# A minibinder against a Tolumonas diguanylate phosphodiesterase

Our target is a diguanylate phosphodiesterase from Tolumonas, or possibly one domain of it. The binding site is a mostly helical surface with an adjoining loop.

Target sequence: MLDGLPAVLNKASLRFVAQPIFRQKGELYGHEMMLLHKQHKDPAMFMKIVNHMGLRQNLDLEVCRMAEPVLRTHNLTGCCCINLFADSLQEENVIEALLMLADPSASRWVMVNVMQLDTSNKQFNLSEIIADLRQCGVRFCFDVKLLMQITAMSLPVDMLRMDIRQVPEDQWARWISFAESNCVPMLAAGVDDDTHREALRELGIDFLQGKIFADMVLLNQNQTA

Starting binder, 63 residues: GLPEIAARIAYLSREFARIKGEVAYLSATGGDREETRRLQRLLFRVSRAARKARREYAEEARR

Co-folded model of the target and the binder:
């Protein structure tokens, strides 16, 4: 059972940031919730360090546990998107935390972005866990870079994500058309240029996030000092 | 045997539908949040039990 965080990942050193996600017409859809550490202000760099230390599952559990009070304190509604590794879905306490976040009476829903599909346990059936969580209101998003693995595993998909900083512009139409033909909405992340926003809207993107819309917002956490 | 497993699948399917309806009702009427959360966890466990029973049925049918 995952329990506690090592000192380097102490809760007092962690802050949630929220990056808003918008529908193509500008309506707020929800927020991507990420952790920021005092010494690693880039969430992506922080995640690389956590993964190198073998602590990703510990962090994923803590994200799930910390998210509910933060959402409640800040009255955030709509989609709550959080990032997890597939290995973390093996942990019953992660599942329980996700089900608490997916409280239908709270006027919000949970979108889980599964960042990596490799699992250490052969007996773990990711497809079945995802299907069962989807029956309980949890939705699942995957980056297009994982498409081959998603297909091979026959995973249900609620949203596809494309980080346009990693995807050449001449491939955007192809990905968006692919998502449309499979009746799956597409989120474009990393939209930092208004020209890119307009191009994506003309191609039929469903959701957008990036610096052009709003900076990441630091969420103060109520701490029981 | 197959008839017992089939009966269990039918029971779990009815329980799933009943619990899901209760969750929807409590959510729509602003019901007790702790009860809603409890039922949501139960819904997940029933979903998994039904999936397991369907797998057992398929395995038994192959014998």
């Amino acid at each position: 059972m995952l329990d506690g965080l090592p000192a380097v990942l102490n809760k007092a050193s962690l802050r949630f940031v929220a990056q808003p996600i918008f529908r193509q017409k500008g309506e707020l859809y929800g927020h991507e919730m990420m952790l920021l550490h005092k010494q690693h202000k880039d969430p992506a760099m922080f995640m690389k360090i956590v993964n190198h230390m073998g602590l990703r599952q510990n962090l994923d559990l803590e994200v799930c546990r910390m998210a509910e009070p933060v959402l409640r304190t800040h009255n955030l509604t709509g989609c709550c998107c959080i990032n997890l590794f597939a290995d973390s879905l093996q942990e019953e306490n992660v599942i329980e935390a996700l089900l608490m976040l997916a409280d239908p009476s709270a006027s919000r829903w949970v979108m889980v972005n599964v960042m990596q599909l490799d699992t250490s346990n052969k007996q773990f059936n990711l497809s079945e866990i995802i299907a069962d969580l989807r029956q309980c209101g949890v939705r699942f998003c995957f980056d297009v870079k994982l498409l081959m693995q998603i297909t091979a595993m026959s995973l249900p998909v609620d949203m596809l994500r494309m980080d346009i900083r990693q995807v050449p512009e001449d491939q955007w139409a192809r990905w968006i058309s692919f998502a449309e033909s499979n009746c799956v909405p597409m989120l474009a992340a990393g939209v930092d240029d208004d020209t890119h926003r307009e191009a994506l809207r003309e191609l039929g993107i469903d959701f957008l996030q990036g610096k052009i819309f709003a900076d990441m917002v630091l969420l103060n956490q109520n701490q029981t000092a | 045997g197959l008839p017992e497993i089939a009966a269990r699948i039918a029971y779990l399917s009815r329980e799933f539908a009943r619990i899901k309806g209760e969750v929807a009702y409590l959510s729509a009427t602003g019901g007790d949040r702790e009860e809603t959360r409890r039922l949501q966890r139960l819904l997940f466990r029933v979903s998994r039990a039904a999936r397991k029973a369907r797998r057992e049925y398929a395995e038994e049918a192959r014998r």

On the target, Ile95, Leu99, Met100, Leu133 and Cys136 form a nonpolar patch. To one side lie the loop from Ala102 to Ser105 and the charged Glu68, Arg72 and Arg108; to the other lie the acidic Glu128 and Asp132. The binder lays its second helix across this site, with its first helix alongside.

Every structure and outcome here comes from a predictive model, and none has been tested experimentally. We compare each variant with the parent, meaning the best design so far, and all swaps are in the binder.

## The nonpolar patch and its rim

Can you tell me if Arg37→Ser compromises binding? No, predicted binding is essentially intact. Arg37, on the binder's second helix, forms salt bridges with target Glu68 and Asp103 and rests against Met100. Serine loses both bridges and only grazes Met100, while binder Ser27 gains a contact with target Ser105. The bridges seem to add little overall, as often happens when water competes for charged groups. The parent stays.

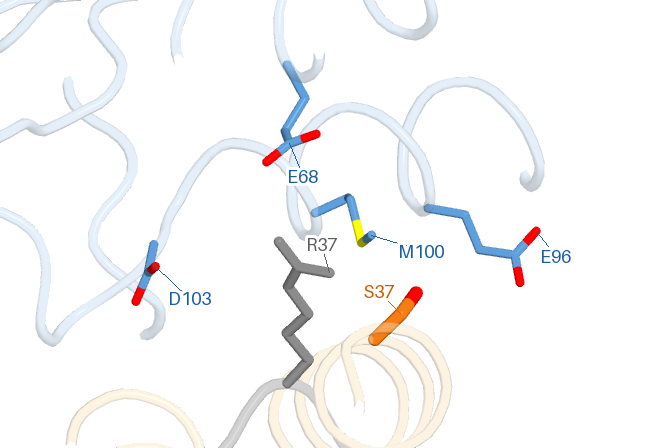
Arg37→Ser, with the old side chain in gray, the new one in orange, and target Glu68, Glu96, Met100 and Asp103 in blue. These views use one predicted model apiece and draw its polar contacts as dashes; a bond that most other predictions lack is treated as absent in the text.

Up, down or flat: how does Phe44→Met affect binding? Down, in the prediction. Phe44 sits midway along the second helix, among target Ile95, Leu99, Asp132, Leu133 and Cys136. With methionine, the binder cannot be placed reliably. Methionine is nonpolar but slim and flexible, so the patch probably favors the shape of a broad, rigid ring.

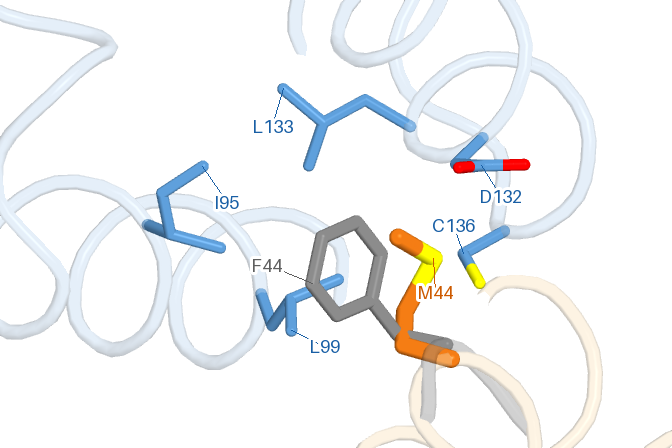
Phe44→Met with target Ile95, Leu99, Asp132, Leu133 and Cys136.

Would you say Phe44→Lys weakens or strengthens the grip? It weakens the predicted grip. A flexible chain with a charged tip replaces the ring, and no dependable binding arrangement emerges. Although target Asp132 is nearby, the surroundings are mostly nonpolar and would probably give lysine little in return for shedding its water.

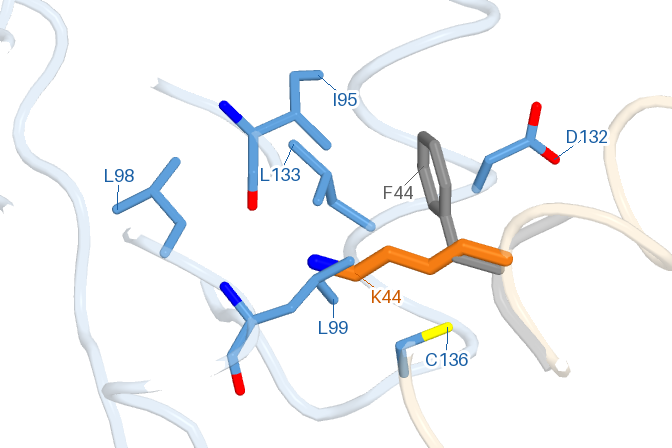
Phe44→Lys with target Ile95, Leu98, Leu99, Asp132, Leu133 and Cys136.

Does Phe16→Gln/Arg37→Gln compromise binding? No, computed binding is about the same, and we keep the parent. On the first helix, position 16 loses most of its contact with target Gln135, which now hydrogen bonds to binder Lys20. Gln37 still lies against target Met100 but has no salt bridges, again suggesting that they are dispensable. Binder Ser47 also loses its hydrogen bond to target Asp132, so gains and losses may cancel.

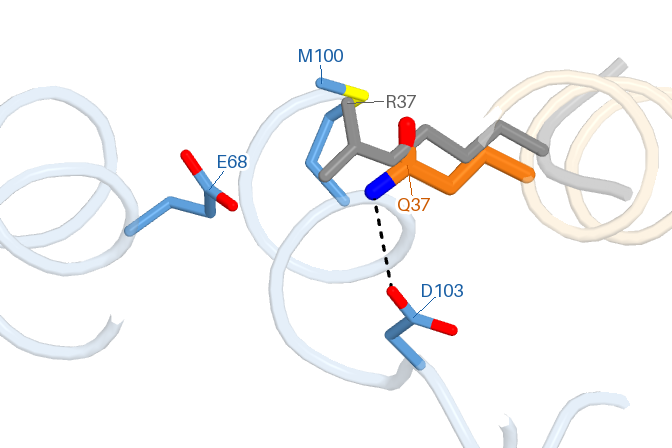
Arg37→Gln with target Glu68, Met100 and Asp103.

## The Pro104 loop and nearby Cys136 of the target

Is binding up, down or flat with Phe16→Ile/Ser27→Ala? Predicted binding is up, and this variant becomes the parent. Both swaps are on the first helix. Ile16 only brushes target Gln135, where phenylalanine fitted closely, and binder Lys20 gains a hydrogen bond there. Ser27 was hydrogen bonded to the backbone of target Pro104; alanine instead nestles against that proline, a reasonable partner for a methyl group. Meanwhile, binder Arg48 moves its salt bridge from target Asp132 to Glu92. Because the swaps arrive together, we can credit neither alone.

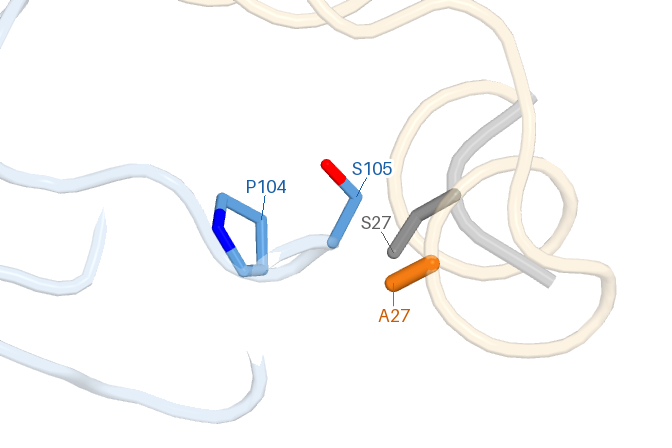
Ser27→Ala with target Pro104 and Ser105.

Does Leu43→Gln loosen or tighten the hold? It greatly loosens the modelled hold. Binder Leu43 sits next to Phe44 and leans on target Cys136, whereas the glutamine variant has no clear placement. Glutamine is similar in size, but its amide needs hydrogen bonds that this largely nonpolar spot may not supply.

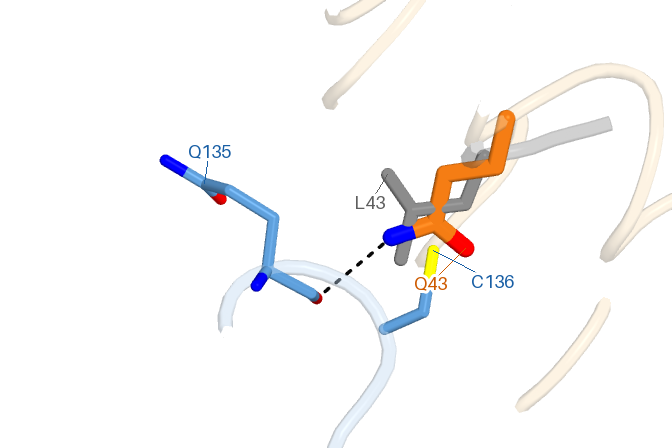
Leu43→Gln with target Gln135 and Cys136.

## The acidic edge

Can you tell me if Arg51→Ile compromises binding? Yes, predicted binding suffers badly. Farther along the second helix, Arg51 lies against target Glu128 and forms a salt bridge with Asp132. With isoleucine, the complex becomes uncertain. A plausible reason is that a branched hydrocarbon offers these acids neither a charge nor a hydrogen bond.

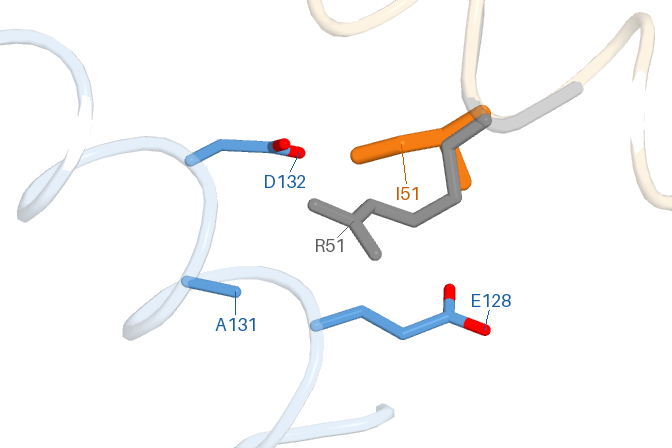
Arg51→Ile with target Glu128, Ala131 and Asp132.

Up, down or flat: what does Arg55→Pro do? Computed binding goes down. Arg55, toward the end of the second helix, pairs with target Glu128, and the proline variant finds no convincing fit. Proline removes the charge and also tends to disrupt helices, so either effect could be responsible.

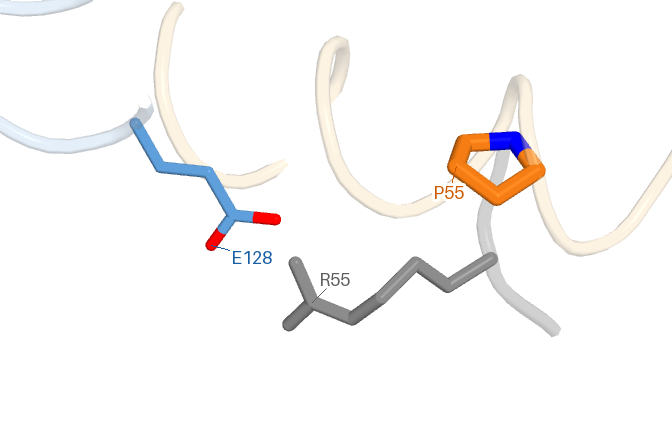
Arg55→Pro with target Glu128.

## Across the patch and the loop

Would you expect Phe44→Val to weaken or strengthen the grip? It weakens the predicted grip sharply, leaving the binder's position unresolved. Valine is nonpolar, but probably too short to span the patch from target Ile95 to Cys136 as the ring does. Branching close to the backbone also makes it less comfortable in a helix.

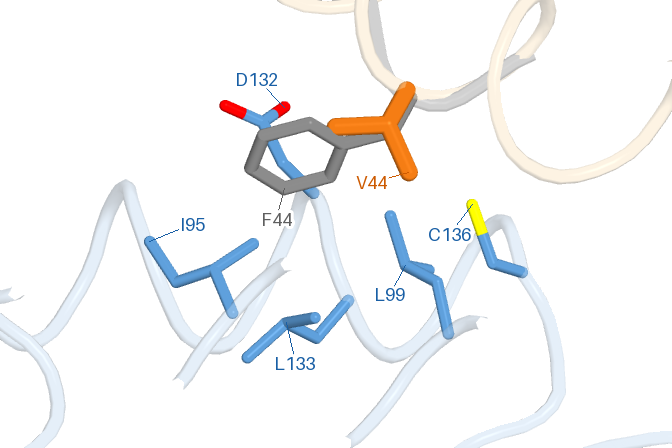
Phe44→Val with target Ile95, Leu99, Asp132, Leu133 and Cys136.

Does Arg37→Tyr compromise binding? It doesn't; it strengthens predicted binding, and we carry it forward. In the parent, Arg37 touches target Met100 and bridges to Glu68 and Asp103, but also sits near the positive Arg72 and Arg108. Tyrosine gives up both the attraction and the repulsion and settles against target Leu99 and Met100. Serine and glutamine also removed the charge, in variants that showed no gain, so the ring's wider nonpolar contact is the likelier explanation.

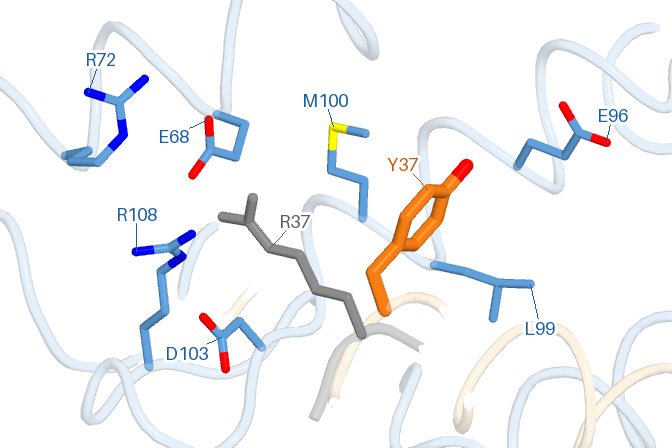
Arg37→Tyr with target Glu68, Arg72, Glu96, Leu99, Met100, Asp103 and Arg108.

Does Leu26→Met send binding up, send it down or leave it flat? Flat, by prediction, so the parent keeps leucine. This first-helix position is on the fringe, where either side chain only skims target Ser105. Binder Ala27 loses its own contact with that serine, at no evident cost.

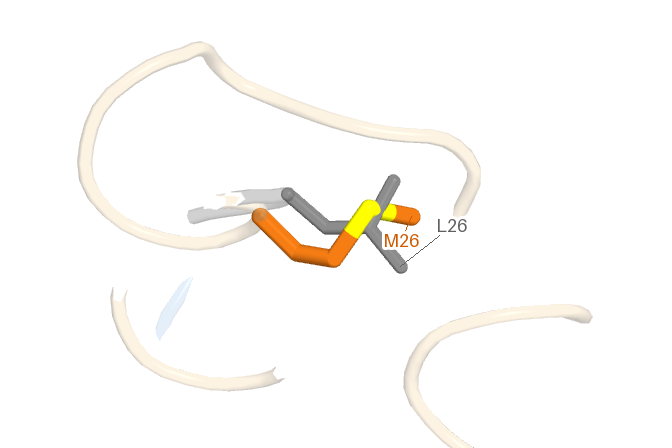
Leu26→Met, with no target residue near enough to be drawn.

Is the grip weaker or stronger with Ala27→Glu/Tyr37→Gly? The modelled grip is far weaker, with no trustworthy complex to inspect. In the parent, Ala27 fits against target Pro104 and Ser105, while Tyr37 covers target Leu99 and Met100. Glutamate may crowd the loop, and glycine both removes the ring and tends to loosen a helix. We cannot divide the loss between them.

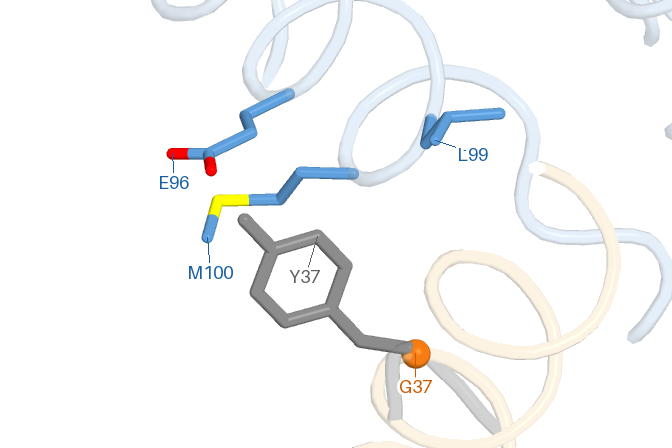
Tyr37→Gly with target Glu96, Leu99 and Met100.

Would you say Leu43→Ala compromises binding? Yes, severely, in the prediction. Leucine rests on target Cys136, which alanine scarcely reaches, and binder Ser47 loses its contact with target Gln135. Alanine suits helices well, so the likely cost is the space it leaves unfilled.

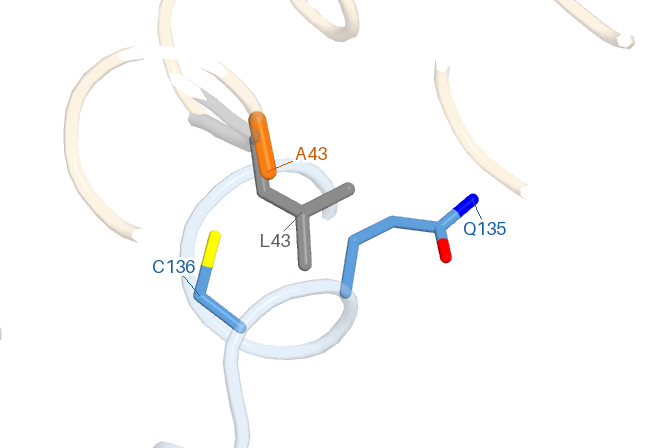
Leu43→Ala with target Gln135 and Cys136.

Up, down or flat: where does Phe44→Glu take binding? Far down, as computed, and the binder has no settled position. The swap removes the ring from the nonpolar patch and would put a negative charge near target Asp132. Lost packing, charge burial and repulsion could all contribute.

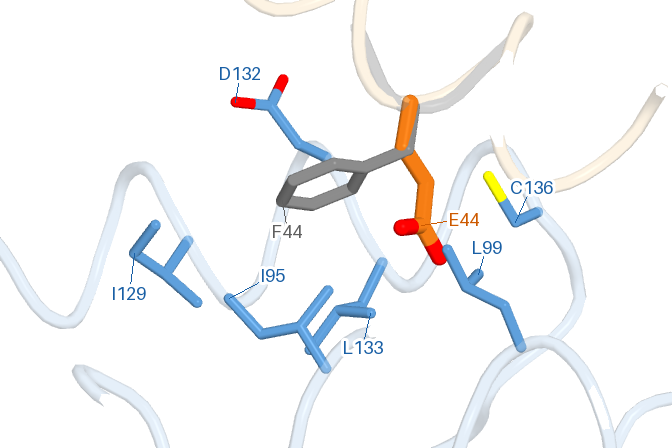
Phe44→Glu with target Ile95, Leu99, Ile129, Asp132, Leu133 and Cys136.

Could you tell me whether Thr36→Ile weakens or strengthens the grip? It strengthens the predicted grip and joins the parent. Position 36, early in the second helix, lies against target Pro104 both before and after, so the contacts alone don't explain the gain. Isoleucine may simply present a fuller nonpolar surface to the proline ring.

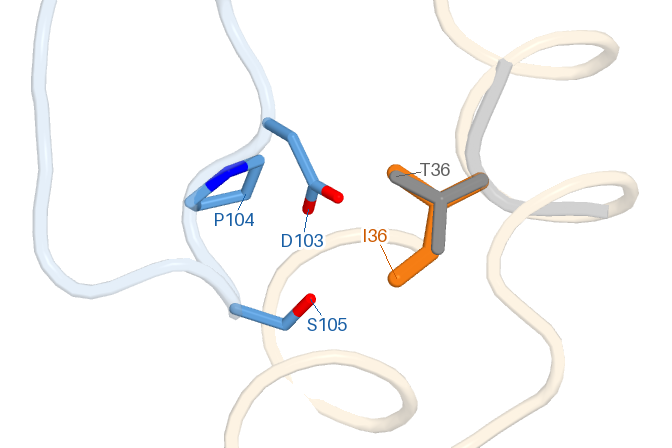
Thr36→Ile with target Asp103, Pro104 and Ser105.

Is binding compromised by Leu43→Trp? Yes, predicted binding falls steeply. Leucine fits against target Cys136, but with tryptophan the arrangement is in doubt, perhaps because the double ring is too bulky. Together with the alanine and glutamine variants, this suggests that the position needs a medium-sized nonpolar side chain.

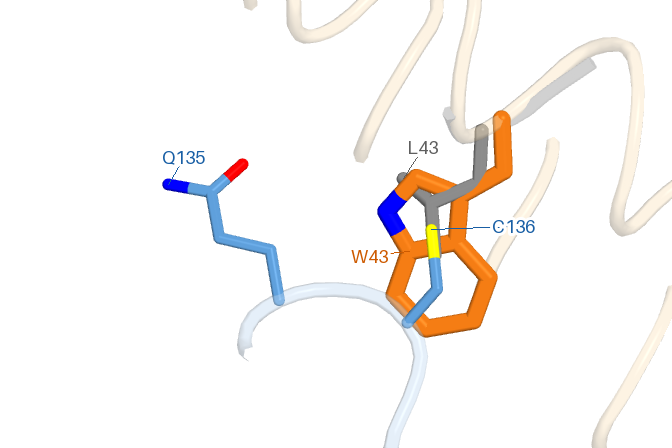
Leu43→Trp with target Gln135 and Cys136.

## The charged flanks

Up, down or flat: how does Arg33→Thr/Arg41→Asn affect binding? Far down, in the model. On the second helix, Arg33 forms a salt bridge with target Asp103 despite the nearby Arg72 and Arg108, and binder Arg41 pairs with target Glu96. Afterward, Thr33 hardly reaches target Asp103 and Ser105, and Asn41 only grazes target Glu96 and Leu99. Binder Tyr37 also loses a hydrogen bond to Glu96. Reach and positive charge seem useful here, though we cannot say which arginine matters more.

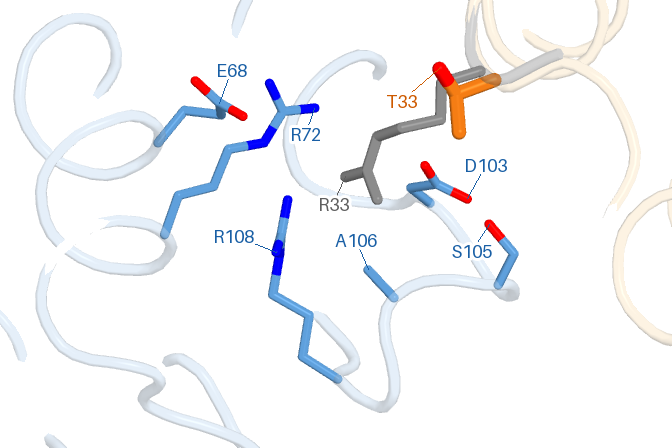
Arg33→Thr with target Glu68, Arg72, Asp103, Ser105, Ala106 and Arg108.

Does Arg51→Thr weaken or strengthen the grip? It strengthens the predicted grip, and the swap is kept. Threonine retains the contact with target Glu128 and replaces the salt bridge to Asp132 with a hydrogen bond, while binder Arg48 gains contact with target Ile129. Recall that isoleucine, also branched but lacking a hydroxyl, fared much worse in an earlier parent. We can infer that Asp132 favors a polar partner here, which need not be charged.

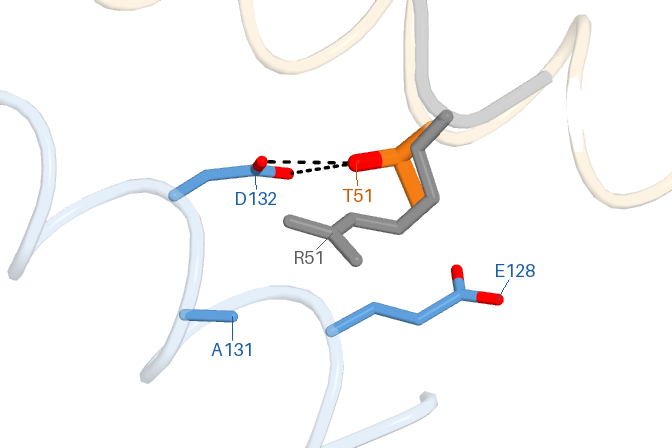
Arg51→Thr with target Glu128, Ala131 and Asp132.

## The whole interface

The best design of the series carries Phe16→Ile/Ser27→Ala/Thr36→Ile/Arg37→Tyr/Arg51→Thr. It ranks far above the start in predicted binding, and its interface is modelled with confidence.

Final sequence: GLPEIAARIAYLSREIARIKGEVAYLAATGGDREEIYRLQRLLFRVSRAATKARREYAEEARR

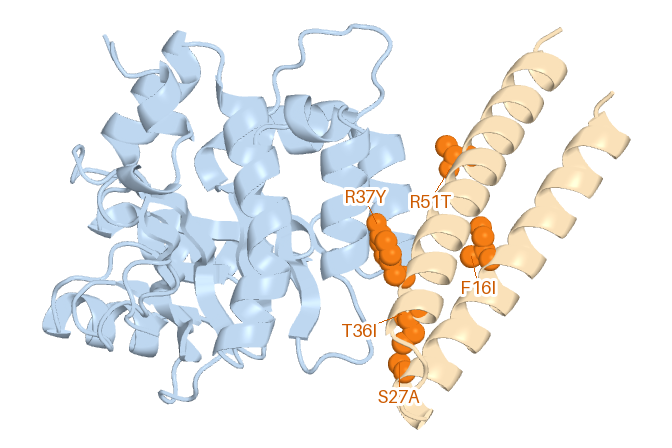
The final complex, with the target in pale blue, the binder in pale orange and the side chains that differ from the start as orange spheres.

So what does this target want from a binder? At the center, the predictions favor phenylalanine at binder position 44, on the nonpolar patch, and leucine at 43, against target Cys136. Every replacement tried at either position fares worse. Beside them, the predictions favor tyrosine at 37, covering target Leu99 and Met100 and hydrogen bonding to Glu96.

At the loop, nonpolar side chains are favored around target Pro104. These are binder Ile36, the unvaried Val23, and Ala27, whose benefit is seen only together with Ile16. Binder Gln40 hydrogen bonds to the target backbone at Ala102 and Cys136, though no variant tests its importance.

Along the flanks, the predictions favor polar partners for the target's acids: threonine at binder position 51, arginine at 55, and the arginines at 33 and 41, which are tested only as a pair. Binder Ser47 and Arg48 also engage target Asp132.

The changes to avoid, as far as these predictions go, are a smaller, more flexible or charged side chain at 44; a tiny, polar or very bulky one at 43; a purely nonpolar one at 51; proline at 55; the loss of both Arg33 and Arg41; and glutamate at 27 combined with glycine at 37.